# Substitutions in a minibinder against YoeB

The target is the putative mRNA interferase YoeB from bacteria.

Target sequence: MKYIIEFEAKAIEDLAKLKKSGNKALITKIERLLLEIAEHPTVGTGQVEALKGILSGYWSRRIDKFNRIIYTIEEEIVTVTIISAKGHYGDKW

Starting binder sequence: QNYYKFQVVYKQKNGEPYVRVYIDPESLSKVSILNILEKLSEVLKENYSKSPEDFKKALKKNGLDFKESEKNGNLIFDLIPKEEEEQ

Modelled complex:
Amino acid sequence: MKYIIEFEAKAIEDLAKLKKSGNKALITKIERLLLEIAEHPTVGTGQVEALKGILSGYWSRRIDKFNRIIYTIEEEIVTVTIISAKGHYGDKW
Amino acid sequence: QNYYKFQVVYKQKNGEPYVRVYIDPESLSKVSILNILEKLSEVLKENYSKSPEDFKKALKKNGLDFKESEKNGNLIFDLIPKEEEEQ
């Protein structure tokens, strides 16, 4: 089952900044991760992690050393919401 | 068939614009999502809280063509793909 991908404004901003870096490997990784998230949101590359504590209900995939995609999954409407894509979930987000 | 590559939903909450972007999974594999998000990021930087008309002008200014509709009081912009926006 394939999920619709929803983007919050923060995620759009983050992803646009990463795109502007011009790093082709980074861009390819992000596009691969988004495709994986749409096809199997809890399985794949990027050290898939269900976050805990106050971040319970959020998921993480690693883009690179500095950046992670943070997202939520709504199974009832078969939709994933991308929350952010820059920084670590331990940073202020 | 799959002419809706991106759907942008324009809302206002307390006078502030609120935008959600939806993409079908089939569209995700066919287009450069990051290129389109980069253009949308530019639209969002422009102060579009002024009006829906300003938001539409910003979409066009940034090379984003669309089909407009309305659902549940929200404006919906189905983005029309351009072949030259592939990476």
């Amino acid at each position: 089952m394939k999920y619709i991908i929803e983007f919050e404004a923060k995620a759009i901003e983050d992803l646009a900044k990463l795109k502007k870096s011009g790093n082709k490997a980074l861009i390819t990784k992000i596009e691969r991760l988004l495709l994986e998230i749409a096809e199997h949101p809890t399985v794949g590359t990027g050290q898939v992690e269900a976050l805990k504590g106050i971040l319970s209900g959020y998921w993480s995939r690693r883009i690179d050393k500095f950046n992670r995609i943070i997202y939520t999954i709504e199974e009832e409407i078969v939709t994933v919401t991308i929350i952010s894509a820059k920084g670590h979930y331990g940073d202020k987000w | 068939q799959n002419y809706y590559k991106f759907q942008v939903v324009y809302k206002q909450k307390n006078g502030e614009p609120y935008v959600r972007v939806y993409i079908d999974p089939e569209s995700l594999s066919k287009v450069s999502i990051l290129n389109i998000l980069e253009k949308l990021s530019e639209v969002l930087k422009e102060n579009y809280s002024k009006s829906p008309e300003d938001f539409k002008k910003a979409l066009k200014k940034n090379g984003l063509d669309f089909k407009e509709s309305e659902k549940n009081g929200n404006l919906i912009f189905d983005l029309i793909p351009k072949e030259e926006e592939e990476q």

All structures and outcomes here are predictions from a structural model, plausible but not checked by experiment.

## I to L at position 23, L to M at position 34

Predicted affinity is about the same as for the starting design. Position 23, in the binder's second strand, trades a backbone hydrogen bond with target I5 for side-chain contact with that residue. In the binder's first helix, M34 covers the same target patch as the leucine did: L15, K19, I27, I30 and E31. Both swaps conserve size and hydrophobicity, which may explain the small net effect. Neither is kept.

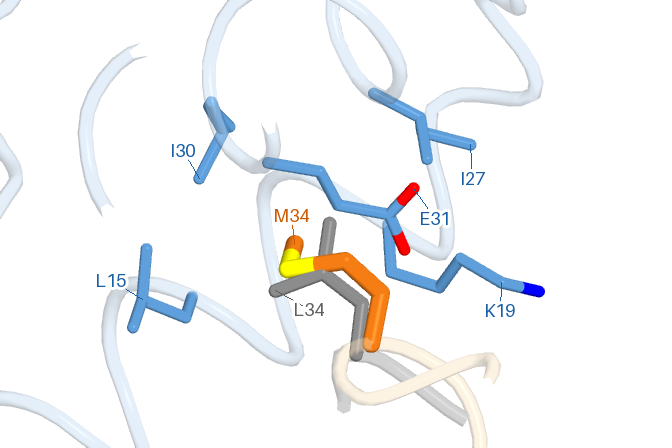
L to M at position 34 beside target L15, K19, I27, I30 and E31, with the old side chain gray, the new one orange and target residues blue. Dashes in these pictures mark polar contacts in a single prediction; the description keeps to bonds found in a majority of the models.

## I to L at position 23, L to I at position 44

This variant also leaves predicted affinity essentially unchanged. Binder L23 again touches target I5 in place of the backbone bond, while position 44, in the first helix, meets target I12 with either isomer. A new salt bridge between binder D24 and target K2 brings no evident net gain, and the starting design stays.

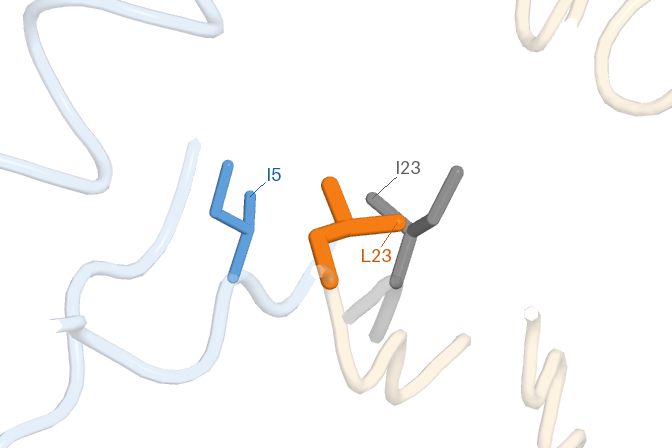
I to L at position 23 near target I5, with the old binder laid onto the new pose.

## S to G at position 41

Predicted affinity hardly moves. The serine, in the binder's first helix, only grazes target I12, E13 and A16, and glycine still brushes I12 and A16. This side chain seems to contribute little, and the substitution is dropped.

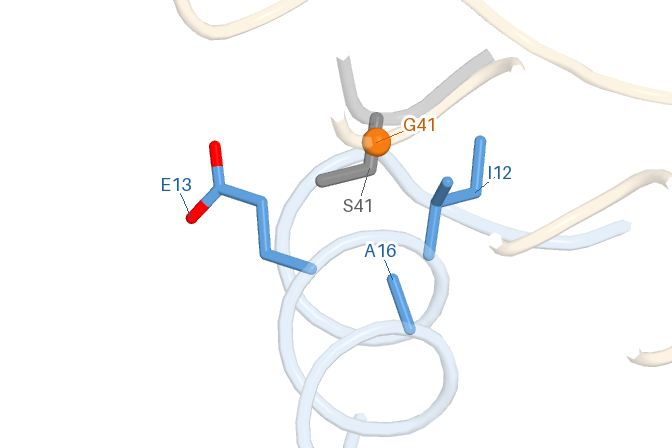
S to G at position 41 with target I12, E13 and A16.

## Q to R at position 7, Y to F at position 22

Predicted affinity is higher, and this variant becomes the best design so far. Position 7, in the binder's first strand, has no lasting target contact before or after. In the second strand, F22 lies against target I4 and E6 as the tyrosine did, but gives up the hydrogen bond to E6. Binder L28 also gains contact with target I5. A less polar ring may suit the surface of I4, although the two substitutions arrive together and neither can take the credit alone.

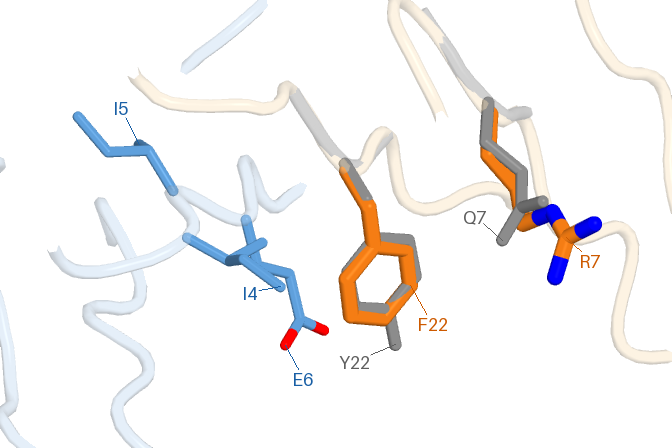
Y to F at position 22 and Q to R at position 7, with target I4, I5 and E6.

## L to D at position 34, E to W at position 38

The pair makes predicted affinity much lower and is discarded. Binder D34 abandons the leucine's broad, largely hydrophobic patch and puts a negative charge near target E31. One helical turn along, W38 still touches target K19 but loses the glutamate's salt bridge to it, as well as contacts with A16 and K20. Binder N35 loses its hydrogen bond to target K19, and binder L37 leaves target L15. Lost packing, charge repulsion and the missing salt bridge could all contribute.

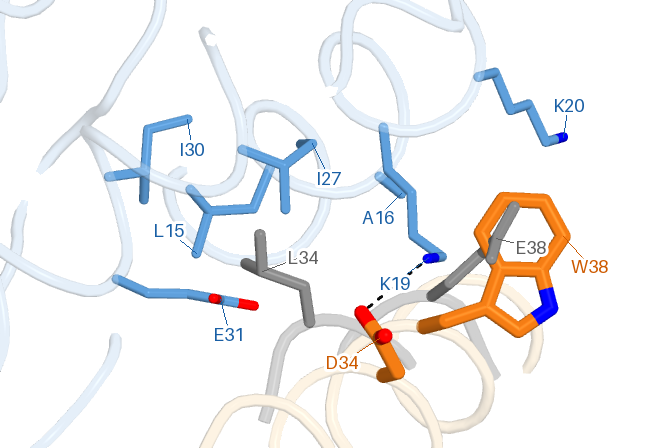
L to D at position 34 and E to W at position 38, with target L15, A16, K19, K20, I27, I30 and E31.

## I to L at position 23

On its own, in the design carrying R7 and F22, this substitution gives higher predicted affinity and is carried forward. Binder L23 keeps the backbone bond to target I5 and the contact with F7, and adds side-chain packing against I5. Leucine branches farther from the backbone than isoleucine, which may help it reach. Elsewhere, binder L34 gains a backbone hydrogen bond to target E31, while binder R20, V21 and L28 lose some packing. The earlier variants with L23 lacked the backbone bond to I5, so the benefit may depend on context.

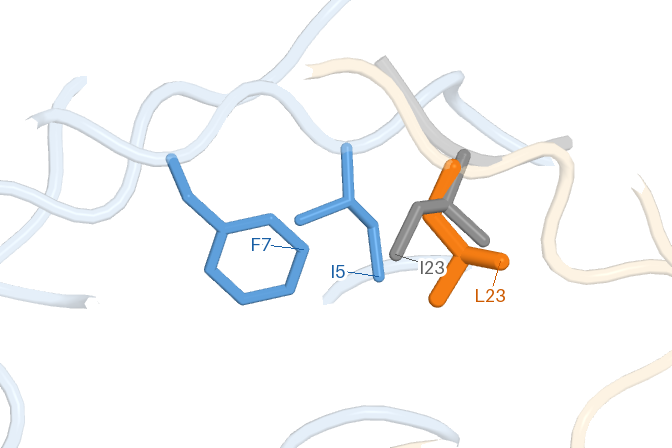
I to L at position 23 with target I5 and F7.

## K to R at position 45

There is no appreciable change in predicted affinity. The lysine, in the binder's first helix, sits near the like charge of target K20, whereas arginine makes only glancing contact with target E13. That proximity of charges apparently costs little, and the lysine stays.

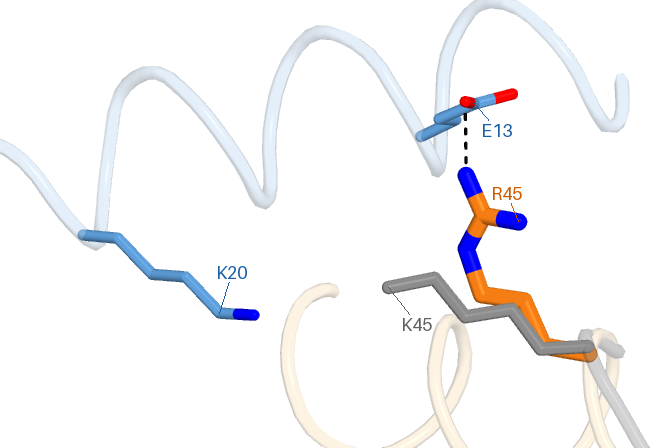
K to R at position 45 with target E13 and K20.

## R to K at position 20, I to T at position 36

Predicted affinity stays level with the best design so far. In the binder's second strand, R20 forms a salt bridge with target E6, which the shorter lysine scarcely reaches. Position 36, in the first helix, makes no persistent target contact with either residue. The bridge appears dispensable here, but neither substitution is adopted.

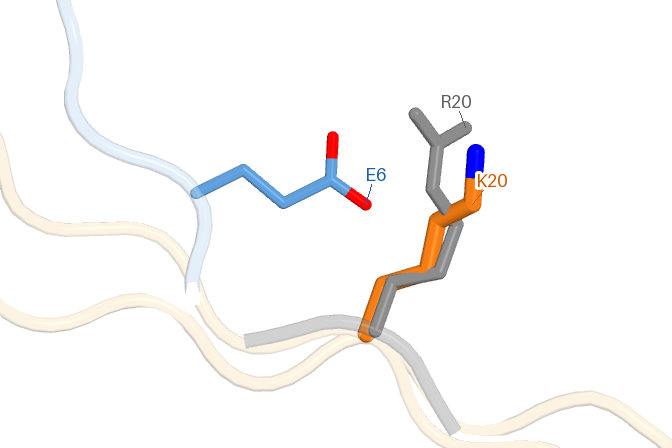
R to K at position 20 with target E6.

## L to V at position 23, I to K at position 33

Predicted affinity is far lower for this variant. Binder V23 retains the backbone bond to target I5 and the contact with F7, but no longer packs against I5. In the first helix, K33 touches target E31 as the isoleucine did, without forming a salt bridge. Position 33 lies against target F7 in the starting design, so the lysine may bring charge into a hydrophobic region. That and the smaller side chain at 23 plausibly outweigh a new salt bridge between binder R20 and target E8. Both substitutions are dropped.

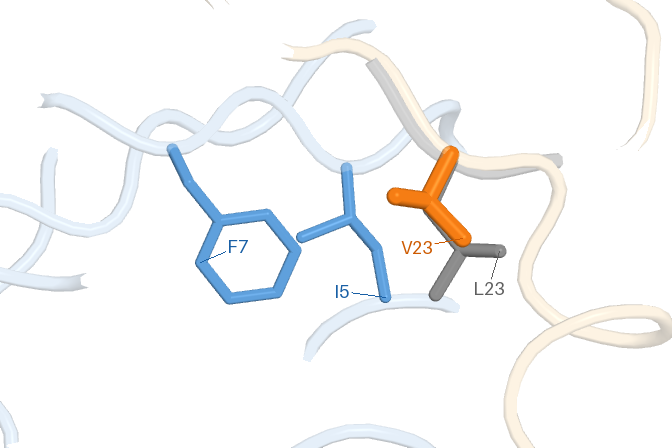
L to V at position 23 with target I5 and F7.

## F to L at position 22

Leucine gives lower predicted affinity, so the phenylalanine stays. Both touch target I4 and E6. Binder L34 loses its backbone bond to target E31, while a few hydrophobic contacts appear elsewhere. The contacts do not clearly explain the result, though a flat ring may cover this strand surface better.

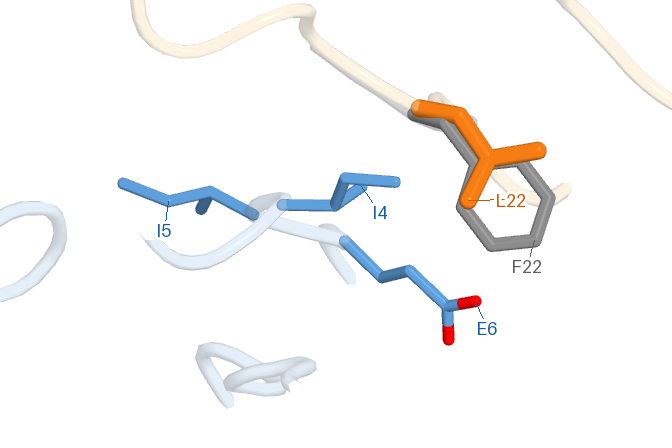
F to L at position 22 with target I4, I5 and E6.

## F to Y at position 22, N to D at position 72

Here predicted affinity is lower, and the variant is set aside. Binder Y22 rests against target I4 and E6 without recovering its original hydrogen bond, and the bond from binder L34 to target E31 is lost. Position 72 is in a binder loop with no stable target contact. A hydroxyl without a partner may be a liability at 22, but an effect of the added negative charge cannot be excluded.

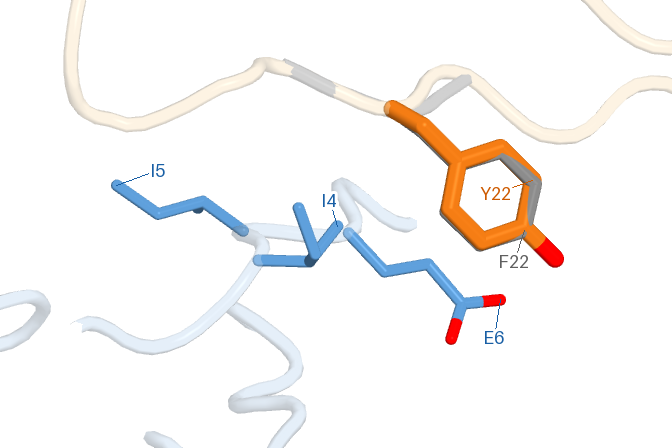
F to Y at position 22 with target I4, I5 and E6.

## L to R at position 23, D to E at position 24

The result is lower predicted affinity, and neither substitution is kept. Binder R23 leaves target I5 and F7 for a salt bridge with target E39, and E24 loses the aspartate's contact with target I4. The pose shifts as the strand pairing slips by two residues: binder V19 now bonds to the backbone of target F7, and binder V21 to that of I5. A likely reading is that the hydrophobic site accommodates arginine poorly, and the new bridge does not compensate.

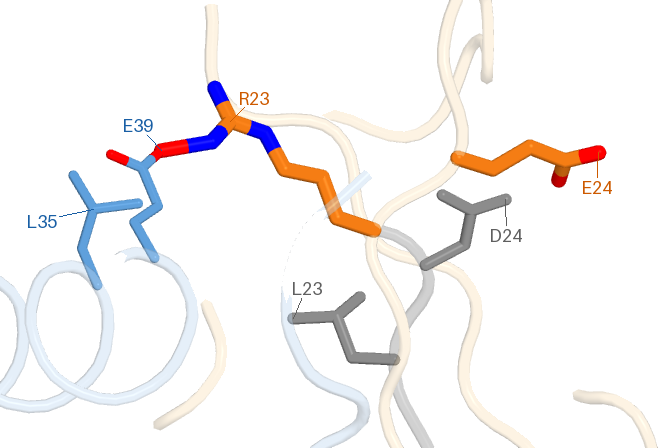
L to R at position 23 and D to E at position 24, with target L35 and E39 and the old binder laid onto the new pose.

## R to M at position 20, L to I at position 23

Predicted affinity comes out lower than for the best design so far, which is retained. Binder M20 touches target E6 but cannot form a salt bridge. Binder I23 keeps its backbone bond and its contact with target F7, yet loses side-chain contact with I5. Since lysine at 20 was tolerated and leucine alone outperformed isoleucine at 23, the reversion is the likelier cause, though the lost charge may matter too.

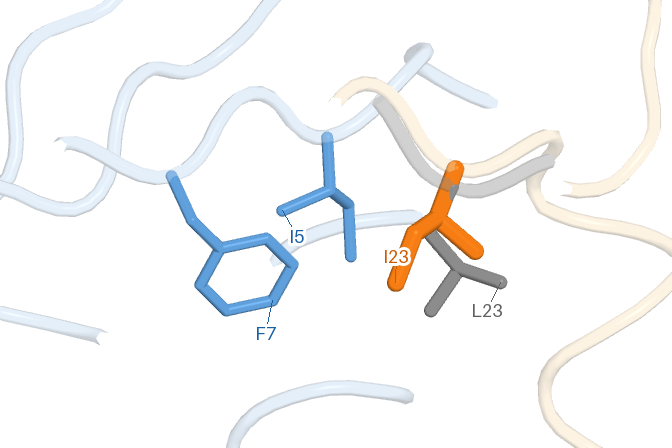
L to I at position 23 with target I5 and F7.

## L to I at position 28, L to Y at position 34

Together these leave predicted affinity about where it was, and they are not carried forward. In a binder loop, I28 extends its contacts from target L35 to target E31 and L34. Binder Y34 covers the same patch as the leucine, replacing the backbone bond to target E31 with a hydrogen bond to the backbone of target I27. Binder L37 moves from target F7 to I12, which binder L44 leaves. Gains and losses may cancel, but the patch evidently has room for a ring.

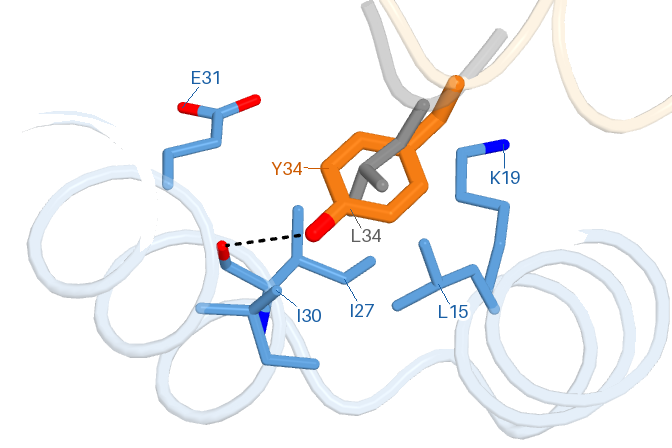
L to Y at position 34 with target L15, K19, I27, I30 and E31.

## V to Y at position 21, L to W at position 23

With both substitutions, predicted affinity is higher, making this the best design so far. Binder Y21 preserves the valine's backbone bond to target F7 and its contact with I12. Binder W23 keeps the leucine's interactions with target I5 and F7 and reaches on to L34 and L35 in a target helix. Binder I33 and L37 gain contact with target F7 and I12 respectively, and binder P25 moves from the target's first few residues to I5. The larger rings probably fill the hydrophobic space between the target's strand and helices more fully, though their separate shares are unknown.

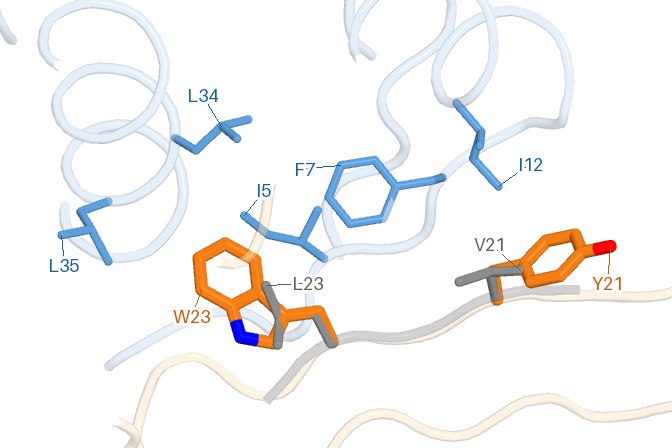
L to W at position 23 and V to Y at position 21, with target I5, F7, I12, L34 and L35.

## Y to A at position 21

Predicted affinity is lower with alanine, so the tyrosine stays. The backbone bond to target F7 survives, but position 21 no longer reaches target I12. Binder F6 also loses target F7, and binder L37 loses I12. This suggests that the ring both packs against the target and supports its neighbors.

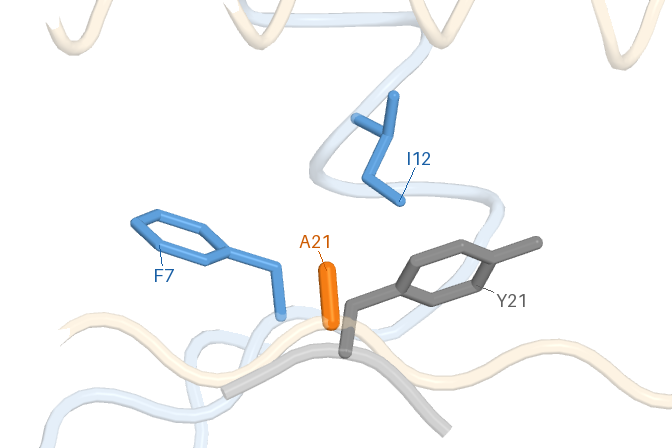
Y to A at position 21 with target F7 and I12.

## E to F at position 42

This substitution makes no real difference to predicted affinity and is not kept. The glutamate, in the binder's first helix, forms a salt bridge with target K20, while phenylalanine finds no lasting partner. The bridge is probably exposed to water and worth little, although new contact between binder L40 and target I12 may offset its loss.

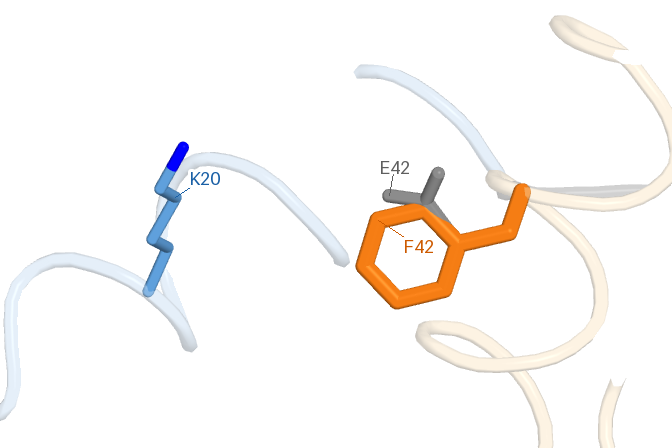
E to F at position 42 with target K20.

## Y to A at position 21, L to M at position 34

This combination has lower predicted affinity and is dropped. Binder A21 touches target F7 but not I12, and the contacts of binder F6 with target F7 and binder L37 with target I12 vanish again. Binder M34 keeps the leucine's contacts and adds target L15, which seemingly cannot make up for the missing ring.

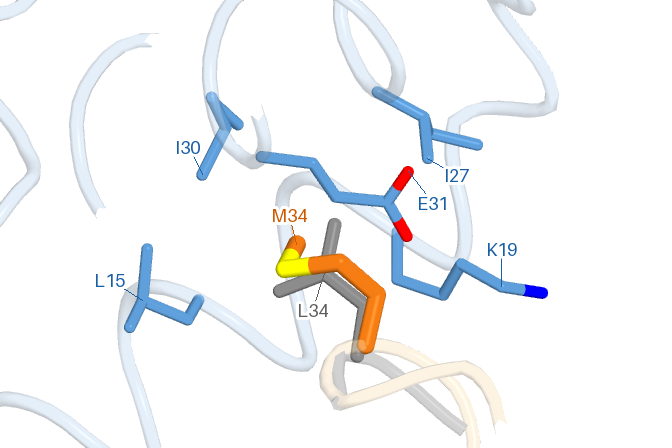
L to M at position 34 with target L15, K19, I27, I30 and E31.

## Y to A at position 21, L to I at position 44

Once more predicted affinity is lower, leaving the best design so far in place. Binder A21 loses target I12, with the same losses at binder F6 and L37. Binder I44 keeps contact with target I12 but gives up A9. As alanine alone was enough to lower predicted affinity, it is the probable cause.

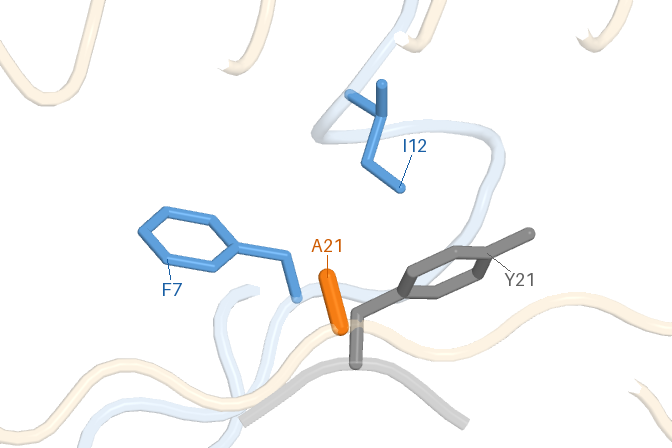
Y to A at position 21 with target F7 and I12.

## The final design and what the target favors

The best design overall carries Q to R at position 7, V to Y at position 21, Y to F at position 22 and I to W at position 23. Its predicted affinity is much higher than that of the starting design, and its interface is modelled with confidence.

Final binder sequence: QNYYKFRVVYKQKNGEPYVRYFWDPESLSKVSILNILEKLSEVLKENYSKSPEDFKKALKKNGLDFKESEKNGNLIFDLIPKEEEEQ

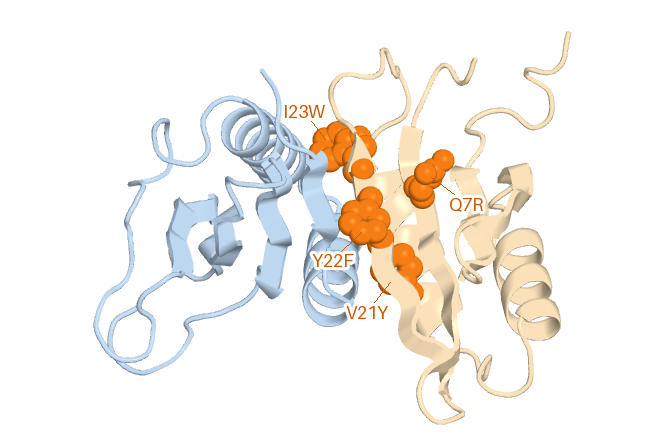
The whole final complex, with the target pale blue, the binder pale orange and the side chains that differ from the start as orange spheres.

The predictions favor a binder strand that pairs with the target's backbone, through position 21 to F7 and position 23 to I5. They favor large hydrophobic side chains at both: tyrosine at 21 against target I12, and tryptophan at 23 reaching target I5, F7, L34 and L35. Between them, phenylalanine is the preferred cover for target I4 and E6.

The binder's helix extends this hydrophobic surface through I33, L34, L37 and L44, with methionine or tyrosine apparently tolerated at 34. Binder N35 and E38 supply polar partners for target K19, though their individual value is untested. The salt bridges from positions 20 and 42 seem less important, as do the side chains at 41 and 45.

The predictions disfavor alanine at 21 and leucine at 22. They also argue against valine or arginine at 23, lysine at 33, and aspartate at 34 with tryptophan at 38, although each of these was tried only as part of a pair. Overall, they favor filling the target's hydrophobic surface, preserving the strand pairing and keeping charges at the rim.